Our target was a DUF3168 domain-containing protein from Pseudoalteromonas, and the binder was a minibinder of 66 residues.

Target sequence: MIELAIPSILSLVLDNVYHIKISEMNKDAALCWRIVTDKPNDVLSRYGQRVARVQISSVSSDPLQANSLSKELRYFLRNIRGAFNGVTINSISEKETIPDYSGDPDVHRKIIDFNFHYGEQP

Starting design: SRREEAARLIKEAKAELRAVFNVLGEKFMEEYYDIKEQFVYAIQNNKGPEELRAILEKLRALRAAQ

Every structure and every verdict on binding here came from computation, and none of it has been tested at the bench.

## Trial 1: positions 36 and 44

The first variant carried two substitutions on the binder's second helix: glutamine in place of Lys36 and glutamate in place of Gln44. In the starting design, which was our first working design, the side chain of Lys36 hydrogen-bonded to the backbone of the target's Phe76 and lay against that residue. Further along, the side chain of Gln44 hydrogen-bonded to the backbone of the target's Arg81 and rested on Phe84.

This variant is expected to be a far weaker binder, so the working design stayed as it was. The prediction did not settle on a trustworthy placement, which leaves no new contacts to read. Glutamine is shorter than lysine and has no charge, so Lys36's contact with Phe76 may have been lost, but two changes came together and neither can be blamed alone.

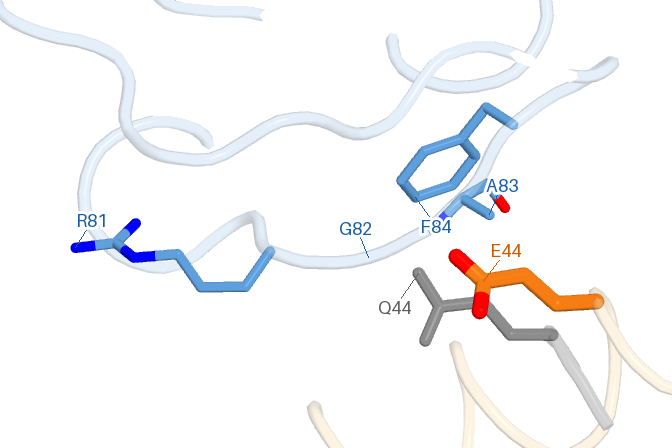
Glutamate in place of Gln44, with the old side chain in gray, the new one in orange and the target's Arg81, Gly82, Ala83 and Phe84 in blue. These views use one predicted model apiece and draw its polar contacts as dashes; the text counts only contacts that most of the models share.

## Trial 2: positions 22 and 44

Next came methionine in place of Asn22, on the first helix, again with glutamate in place of Gln44. Asn22 hydrogen-bonded to the target's Ser68. Gln44 still had its hydrogen bond to the backbone of Arg81 and its packing against Phe84.

The computed verdict was again a far weaker binder, and neither substitution was kept. No dependable arrangement of the two proteins emerged. One plausible factor is that methionine's side chain, being nonpolar, could not replace the hydrogen bond to Ser68. The glutamate may have mattered as much, and this pair cannot tell us.

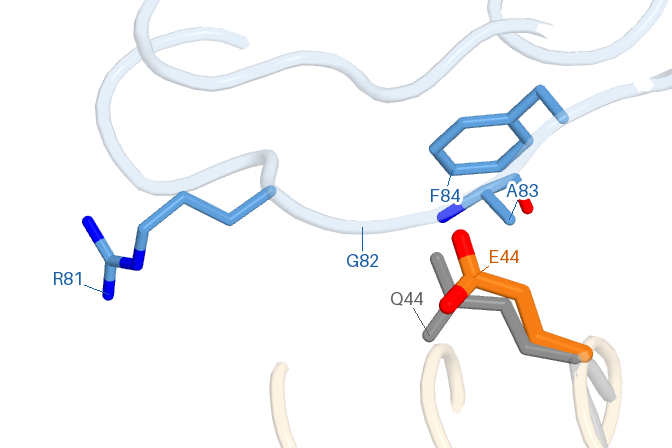
Glutamate in place of Gln44, with the variant laid onto the earlier design's pose, near the target's Arg81, Gly82, Ala83 and Phe84.

## Trial 3: positions 36 and 37

Here two neighbors on the second helix changed: glutamate in place of Lys36, and aspartate in place of Glu37. Lys36 was the residue reaching the backbone of Phe76 and packing on its ring. Glu37 made only slight contact with the target's Asn79.

The variant is expected to be a far weaker binder than the working design, which was left unchanged. Its contacts could not be read with any confidence. The first substitution turned a positive charge into a negative one, while the second kept the charge and shortened the side chain. The reversal at position 36 looks like the likelier problem, though that is an inference from a paired change.

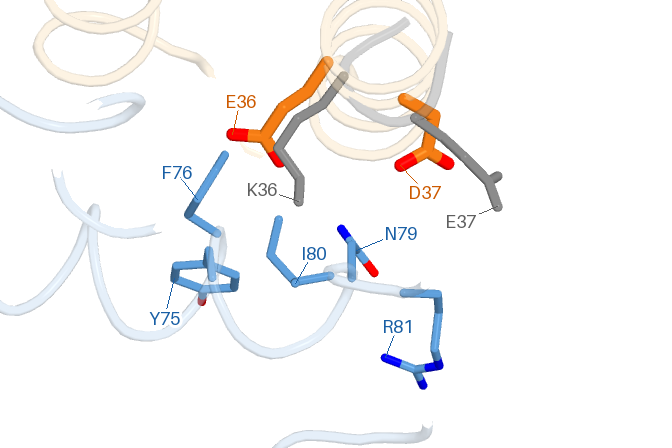
Glutamate in place of Lys36 and aspartate in place of Glu37, near the target's Tyr75, Phe76, Asn79, Ile80 and Arg81.

## Trial 4: positions 14 and 37

This time the first helix took glutamate in place of Lys14, and the second took tyrosine in place of Glu37. Lys14 was a busy residue. It hydrogen-bonded to the backbone of the target's Ser11, packed on Leu12 and formed a salt bridge with Asp15. Glu37 had little more than a brush with Asn79.

A far weaker binder is what the prediction expects, and the working design carried on without either change. The modelled complex was too uncertain to describe. Glutamate is negative, as is Asp15, so an attraction probably became a repulsion. The tyrosine's share in the result remains unknown.

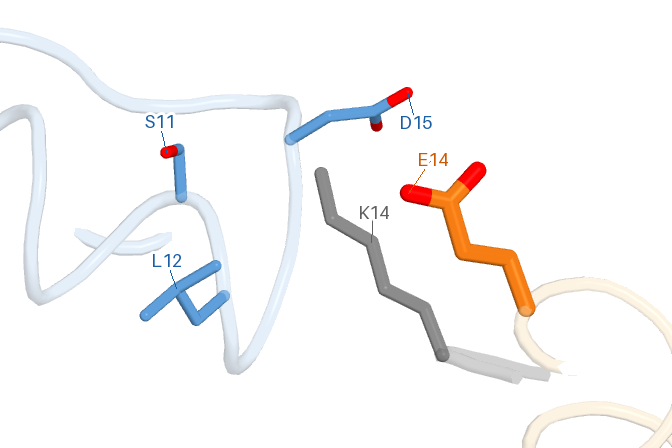
Glutamate in place of Lys14, near the target's Ser11, Leu12 and Asp15.

## Trial 5: position 21

Now a single substitution: serine in place of Phe21, on the first helix. Phe21 laid its aromatic ring against three residues on one of the target's helices, Lys71, Glu72 and Tyr75.

With that one change, the variant is expected to be a far weaker binder, and Phe21 stayed in the working design. No reliable set of contacts came out for the serine. Because nothing else changed, the result belongs to this substitution in this setting. Serine is small and polar, so it probably could not cover the surface that the large ring had covered.

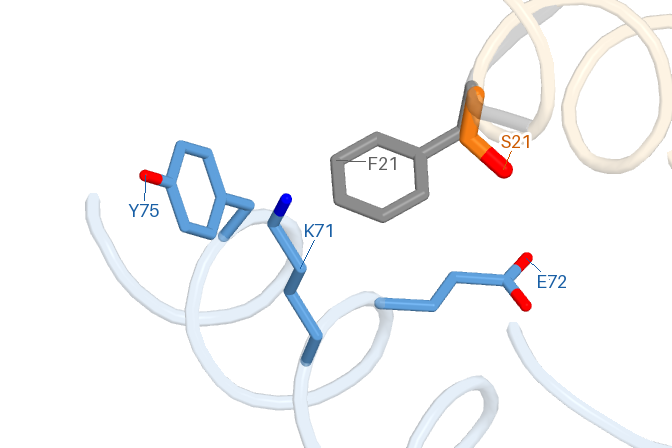
Serine in place of Phe21, with the variant laid onto the earlier design's pose, near the target's Lys71, Glu72 and Tyr75.

## Trial 6: positions 22 and 43

The next variant had leucine in place of Asn22 and tryptophan in place of Ile43. Asn22 held the hydrogen bond to Ser68. Ile43, on the second helix, had only marginal contact with the target's Leu12.

This pair, too, is expected to be a far weaker binder, so Asn22 and Ile43 both remained. The model gave no firm placement for the new side chains. Leucine cannot hydrogen-bond through its side chain, and tryptophan is much bulkier than isoleucine. Either could have disturbed the fit, and the trial does not separate them.

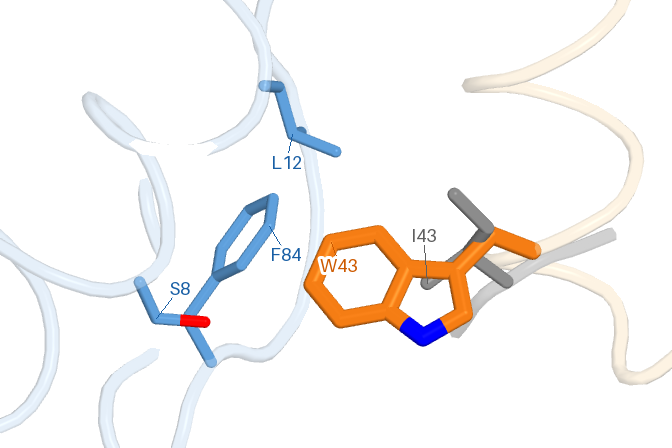
Tryptophan in place of Ile43, near the target's Ser8, Leu12 and Phe84.

## Trial 7: positions 13 and 22

Both changes now fell on the first helix: glycine in place of Ala13, and glutamine in place of Asn22. Ala13 had no lasting contact with the target. Asn22 was still bonded to Ser68.

The outcome was a binder expected to be far weaker, and the working design did not move. Once more the interface could not be resolved. Glutamine keeps the same polar group as asparagine on a longer side chain, so loss of polarity does not explain this one. Glycine makes helices more flexible, which may have contributed even though position 13 did not touch the target.

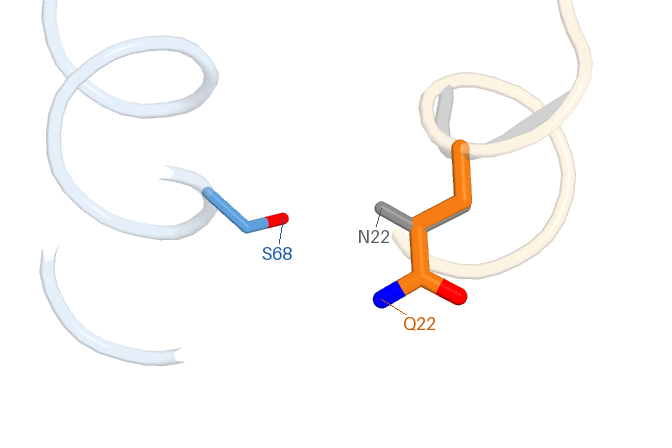
Glutamine in place of Asn22, with the variant laid onto the earlier design's pose, near the target's Ser68.

## Trial 8: positions 21 and 36

Asparagine in place of Phe21 was joined by arginine in place of Lys36. Recall what stood there: Phe21 packed on Lys71, Glu72 and Tyr75, while Lys36 reached the backbone of Phe76 and packed on that residue.

The variant is expected to be a far weaker binder, and neither substitution went forward. It had no pose firm enough to interpret. Arginine keeps lysine's positive charge, so charge loss is not the issue at position 36. The swap of a large aromatic side chain for a small polar one at position 21 seems the more likely cause, but it was not tested alone here.

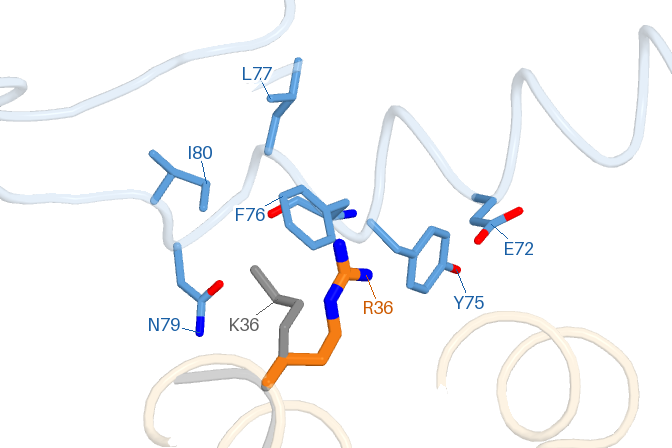
Arginine in place of Lys36, with the variant laid onto the earlier design's pose, near the target's Glu72, Tyr75, Phe76, Leu77, Asn79 and Ile80.

## Trial 9: positions 33 and 36

On the second helix, arginine in place of Tyr33 came with leucine in place of Lys36. Tyr33 hydrogen-bonded through its side chain to the backbone of Tyr75 and packed on Tyr75 and Asn79. Lys36 kept its bond to the backbone of Phe76 and its packing there.

Prediction put this variant far below the working design: it is expected to be a far weaker binder, and nothing was carried over. Where the new side chains would sit was unclear. Leucine's side chain cannot form the hydrogen bond that lysine made, which may be part of the story. So may the loss of an aromatic ring at position 33.

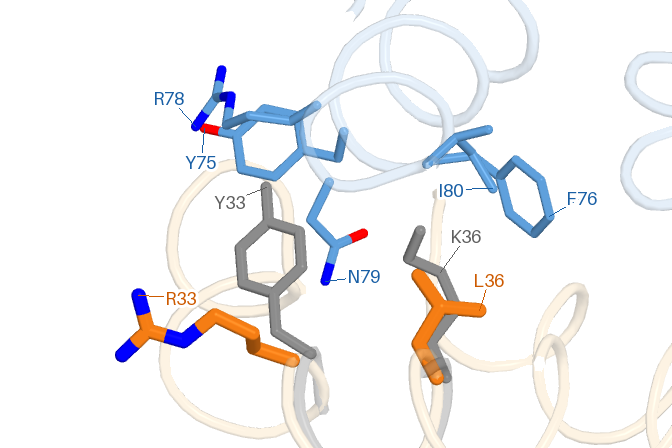
Arginine in place of Tyr33 and leucine in place of Lys36, with the variant laid onto the earlier design's pose, near the target's Tyr75, Phe76, Arg78, Asn79 and Ile80.

## Trial 10: positions 21 and 36

Two substitutions we had met before now appeared together: serine in place of Phe21 and glutamine in place of Lys36. The old residues had the same roles as before, Phe21 covering Lys71, Glu72 and Tyr75, and Lys36 holding on to Phe76.

This variant is expected to be a stronger binder, and it became the working design, with Ser21 and Gln36 carried forward. The binder shifted on the target. Ser21 now hydrogen-bonded to the backbone of Tyr75 and to Asn79, and its own backbone also bonded to Asn79. Gln36 hydrogen-bonded to the backbone of Asn79 and Arg81 and packed on Ile80.

Elsewhere, Arg18 gained a hydrogen bond to the backbone of Leu12 and packing on Phe76, and Tyr33 packed on Arg81. In exchange, the binder gave up Asn22's bond to Ser68, Met29's packing on Tyr75 and Tyr33's bond to the backbone of Tyr75. Small polar side chains probably suited this new placement, but the credit belongs to the pair.

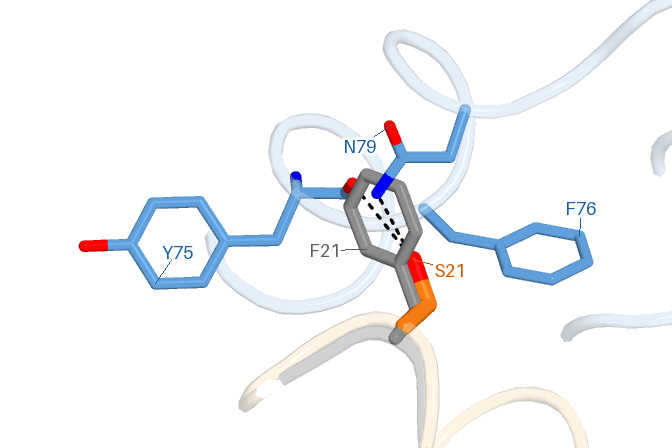
Serine in place of Phe21, with the old binder laid onto the new pose, near the target's Tyr75, Phe76 and Asn79.

## Trial 11: position 36

From that new working design, one substitution was made: leucine in place of Gln36. Gln36 was hydrogen-bonding to the backbone of the target's Asn79 and Arg81 and packing on Ile80.

The variant is expected to be a far weaker binder, so Gln36 stayed. No secure pose was found, but the change stood alone and the inference is fairly direct. Leucine could still have packed on Ile80, yet its side chain could make neither hydrogen bond, and that loss is the probable reason.

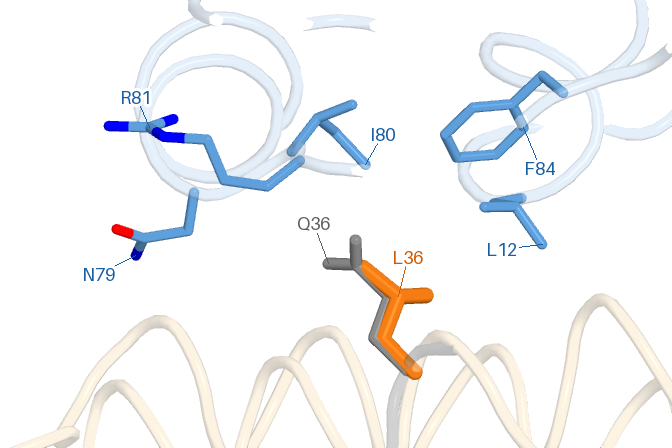
Leucine in place of Gln36, with the variant laid onto the earlier design's pose, near the target's Leu12, Asn79, Ile80, Arg81 and Phe84.

## Trial 12: positions 21 and 40

Threonine in place of Ser21 was paired with isoleucine in place of Val40. Ser21 had its hydrogen bonds to the backbone of Tyr75 and to Asn79. Val40, on the second helix, packed on the target's Phe84.

Expected to be a far weaker binder, the variant was set aside, and Ser21 and Val40 were retained. Its contacts remained undetermined. Both substitutions were mild: threonine keeps the hydroxyl, isoleucine stays nonpolar, and each is only slightly larger than what it replaced. A tight fit might be the reason, but the contacts do not explain so large a drop.

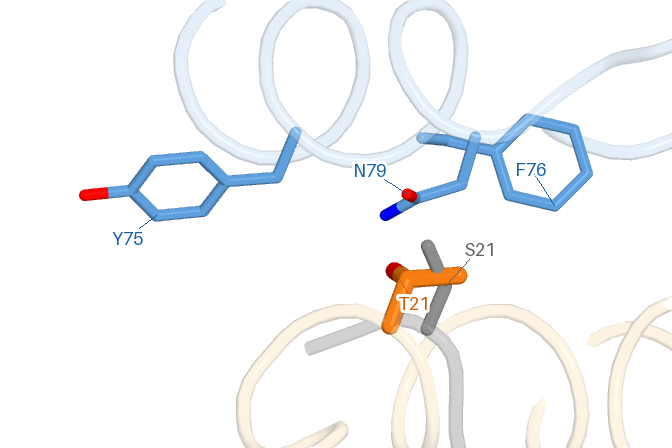
Threonine in place of Ser21, near the target's Tyr75, Phe76 and Asn79.

## Trial 13: positions 22 and 29

Methionine in place of Asn22 returned, now with glutamine in place of Met29. Since the shift, Asn22 had only skimmed Tyr75, and Met29 had only a faint contact with Asn79.

This variant is expected to be a stronger binder, and the working design took on both Met22 and Gln29. Met22 packed on the target's Lys71 and Tyr75, while Gln29 touched Asn79 as lightly as its predecessor. Arg18 gained a hydrogen bond to the backbone of Val13, and Tyr33 gained one to Arg81. There were costs: Ser21 lost its side-chain bonds to Tyr75's backbone and Asn79, and Gln44 lost a bond to Asn85. The larger nonpolar side chain at position 22 probably helped, although the two substitutions were not separated.

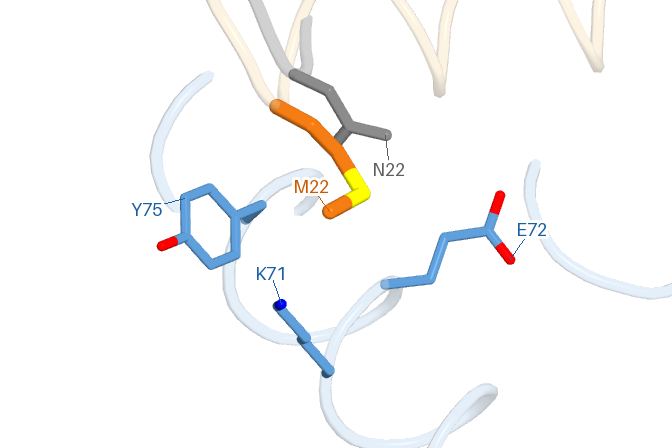
Methionine in place of Asn22, near the target's Lys71, Glu72 and Tyr75.

## Trial 14: positions 18 and 21

On the first helix, phenylalanine in place of Arg18 came with alanine in place of Ser21. Arg18 formed a salt bridge with Glu72, hydrogen-bonded to the backbone of Leu12 and Val13, and packed on Val13, Glu72 and Phe76. Ser21 packed on Phe76, and its backbone bonded to Asn79.

The result is expected to be a far weaker binder, and Arg18 and Ser21 both stayed. The prediction offered no clear interface. Phenylalanine has no charge to pair with Glu72, which is a likely reason, though the alanine may have contributed.

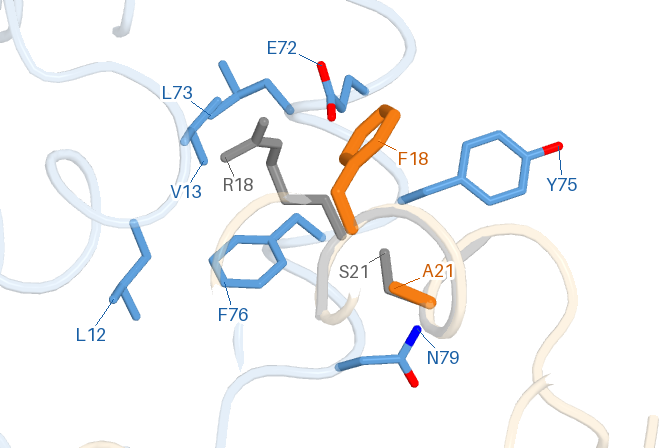
Phenylalanine in place of Arg18 and alanine in place of Ser21, with the variant laid onto the earlier design's pose, near the target's Leu12, Val13, Glu72, Leu73, Tyr75, Phe76 and Asn79.

## Trial 15: position 44

Glutamate in place of Gln44 came back, this time by itself. In the current working design, Gln44 had only a passing contact with the target's Asn85.

The variant is expected to be a stronger binder, and Glu44 joined the working design. Its side chain hydrogen-bonded to the backbone of Asn85, and that added bond is the likely gain. Glutamine can hydrogen-bond too, so the contacts do not show why glutamate did better here.

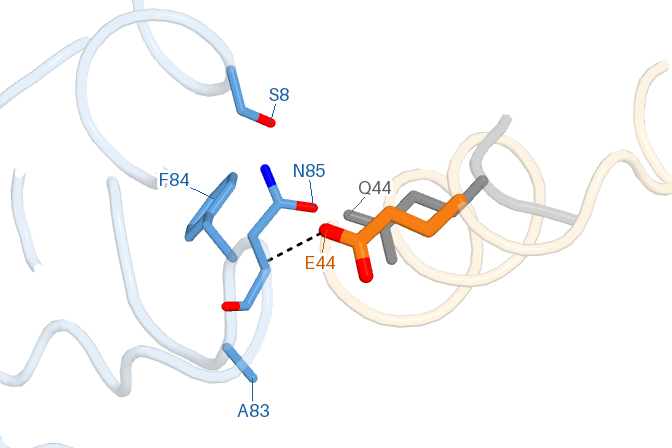
Glutamate in place of Gln44, near the target's Ser8, Ala83, Phe84 and Asn85.

## Trial 16: positions 18 and 36

The last variant put asparagine in place of Arg18 and aspartate in place of Gln36. Arg18 had its salt bridge with Glu72, a hydrogen bond to the backbone of Leu12, and packing on Val13, Glu72 and Phe76. Gln36 bonded to the backbone of Asn79 and Arg81 and packed on Ile80.

It is expected to be a far weaker binder, so neither change was kept. There was no settled pose to examine. Asparagine is shorter than arginine and uncharged, so the salt bridge was probably lost. Aspartate's part cannot be separated.

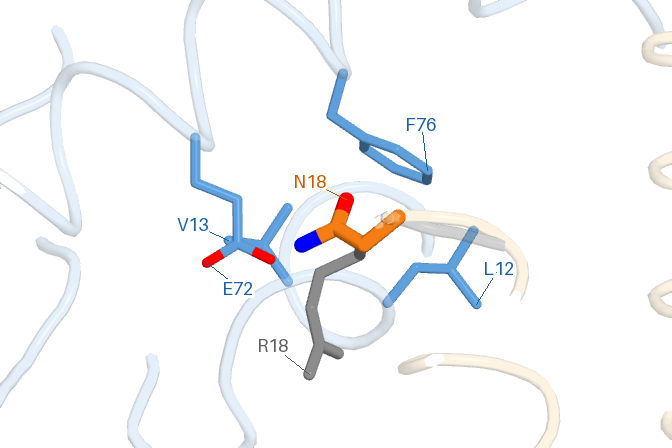
Asparagine in place of Arg18, with the variant laid onto the earlier design's pose, near the target's Leu12, Val13, Glu72 and Phe76.

The best design was therefore the one from trial 15, carrying Ser21, Met22, Gln29, Gln36 and Glu44. It is expected to be a far stronger binder than the starting design.

Final design: SRREEAARLIKEAKAELRAVSMVLGEKFQEEYYDIQEQFVYAIENNKGPEELRAILEKLRALRAAQ

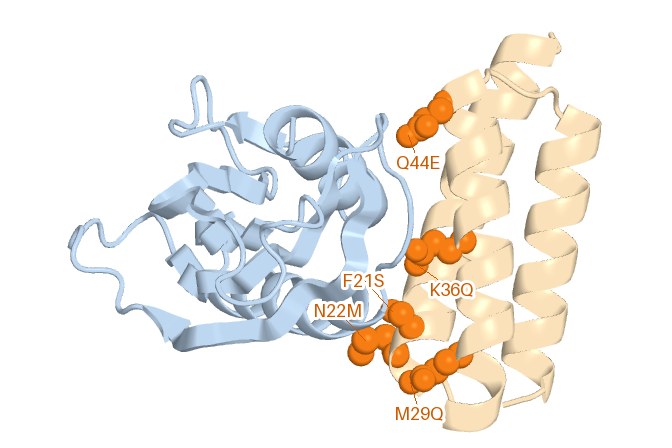
The whole final complex, with the target in pale blue, the binder in pale orange and the side chains that differ from the start as orange spheres.

## What this target wants from a binder

The predictions favor a first helix with two positive anchors. Lys14 pairs with the target's Asp15 and Arg18 with Glu72, and both also hydrogen-bond to the target's backbone. Substitutions that removed or reversed these charges fared badly, though always alongside another change.

Between and beyond those anchors, Leu17 and Ser21 pack on Phe76, and Met22 covers Lys71 and Tyr75. Position 21 favors a small serine in the final placement, whereas the original placement favored phenylalanine. Position 22 favors a nonpolar methionine once the binder has shifted, with the caveat that it arrived together with Gln29.

On the second helix, position 36 needs a side chain that can hydrogen-bond to the backbone of Asn79 and Arg81. Glutamine does this, and leucine, tested alone, did not serve. Tyr32 and Tyr33 pack on Asn79, with Tyr33 also on Arg81, and Val40 packs on Phe84. Glutamate at position 44 adds a hydrogen bond to the backbone of Asn85.

What to avoid, then, is giving up the positive charges facing Asp15 and Glu72, or placing a purely nonpolar side chain at position 36. The broader lesson is about context. Serine at 21, methionine at 22 and glutamate at 44 each appeared in a variant predicted to be far weaker before appearing in a stronger one, so a substitution is best judged in the pose it will actually occupy.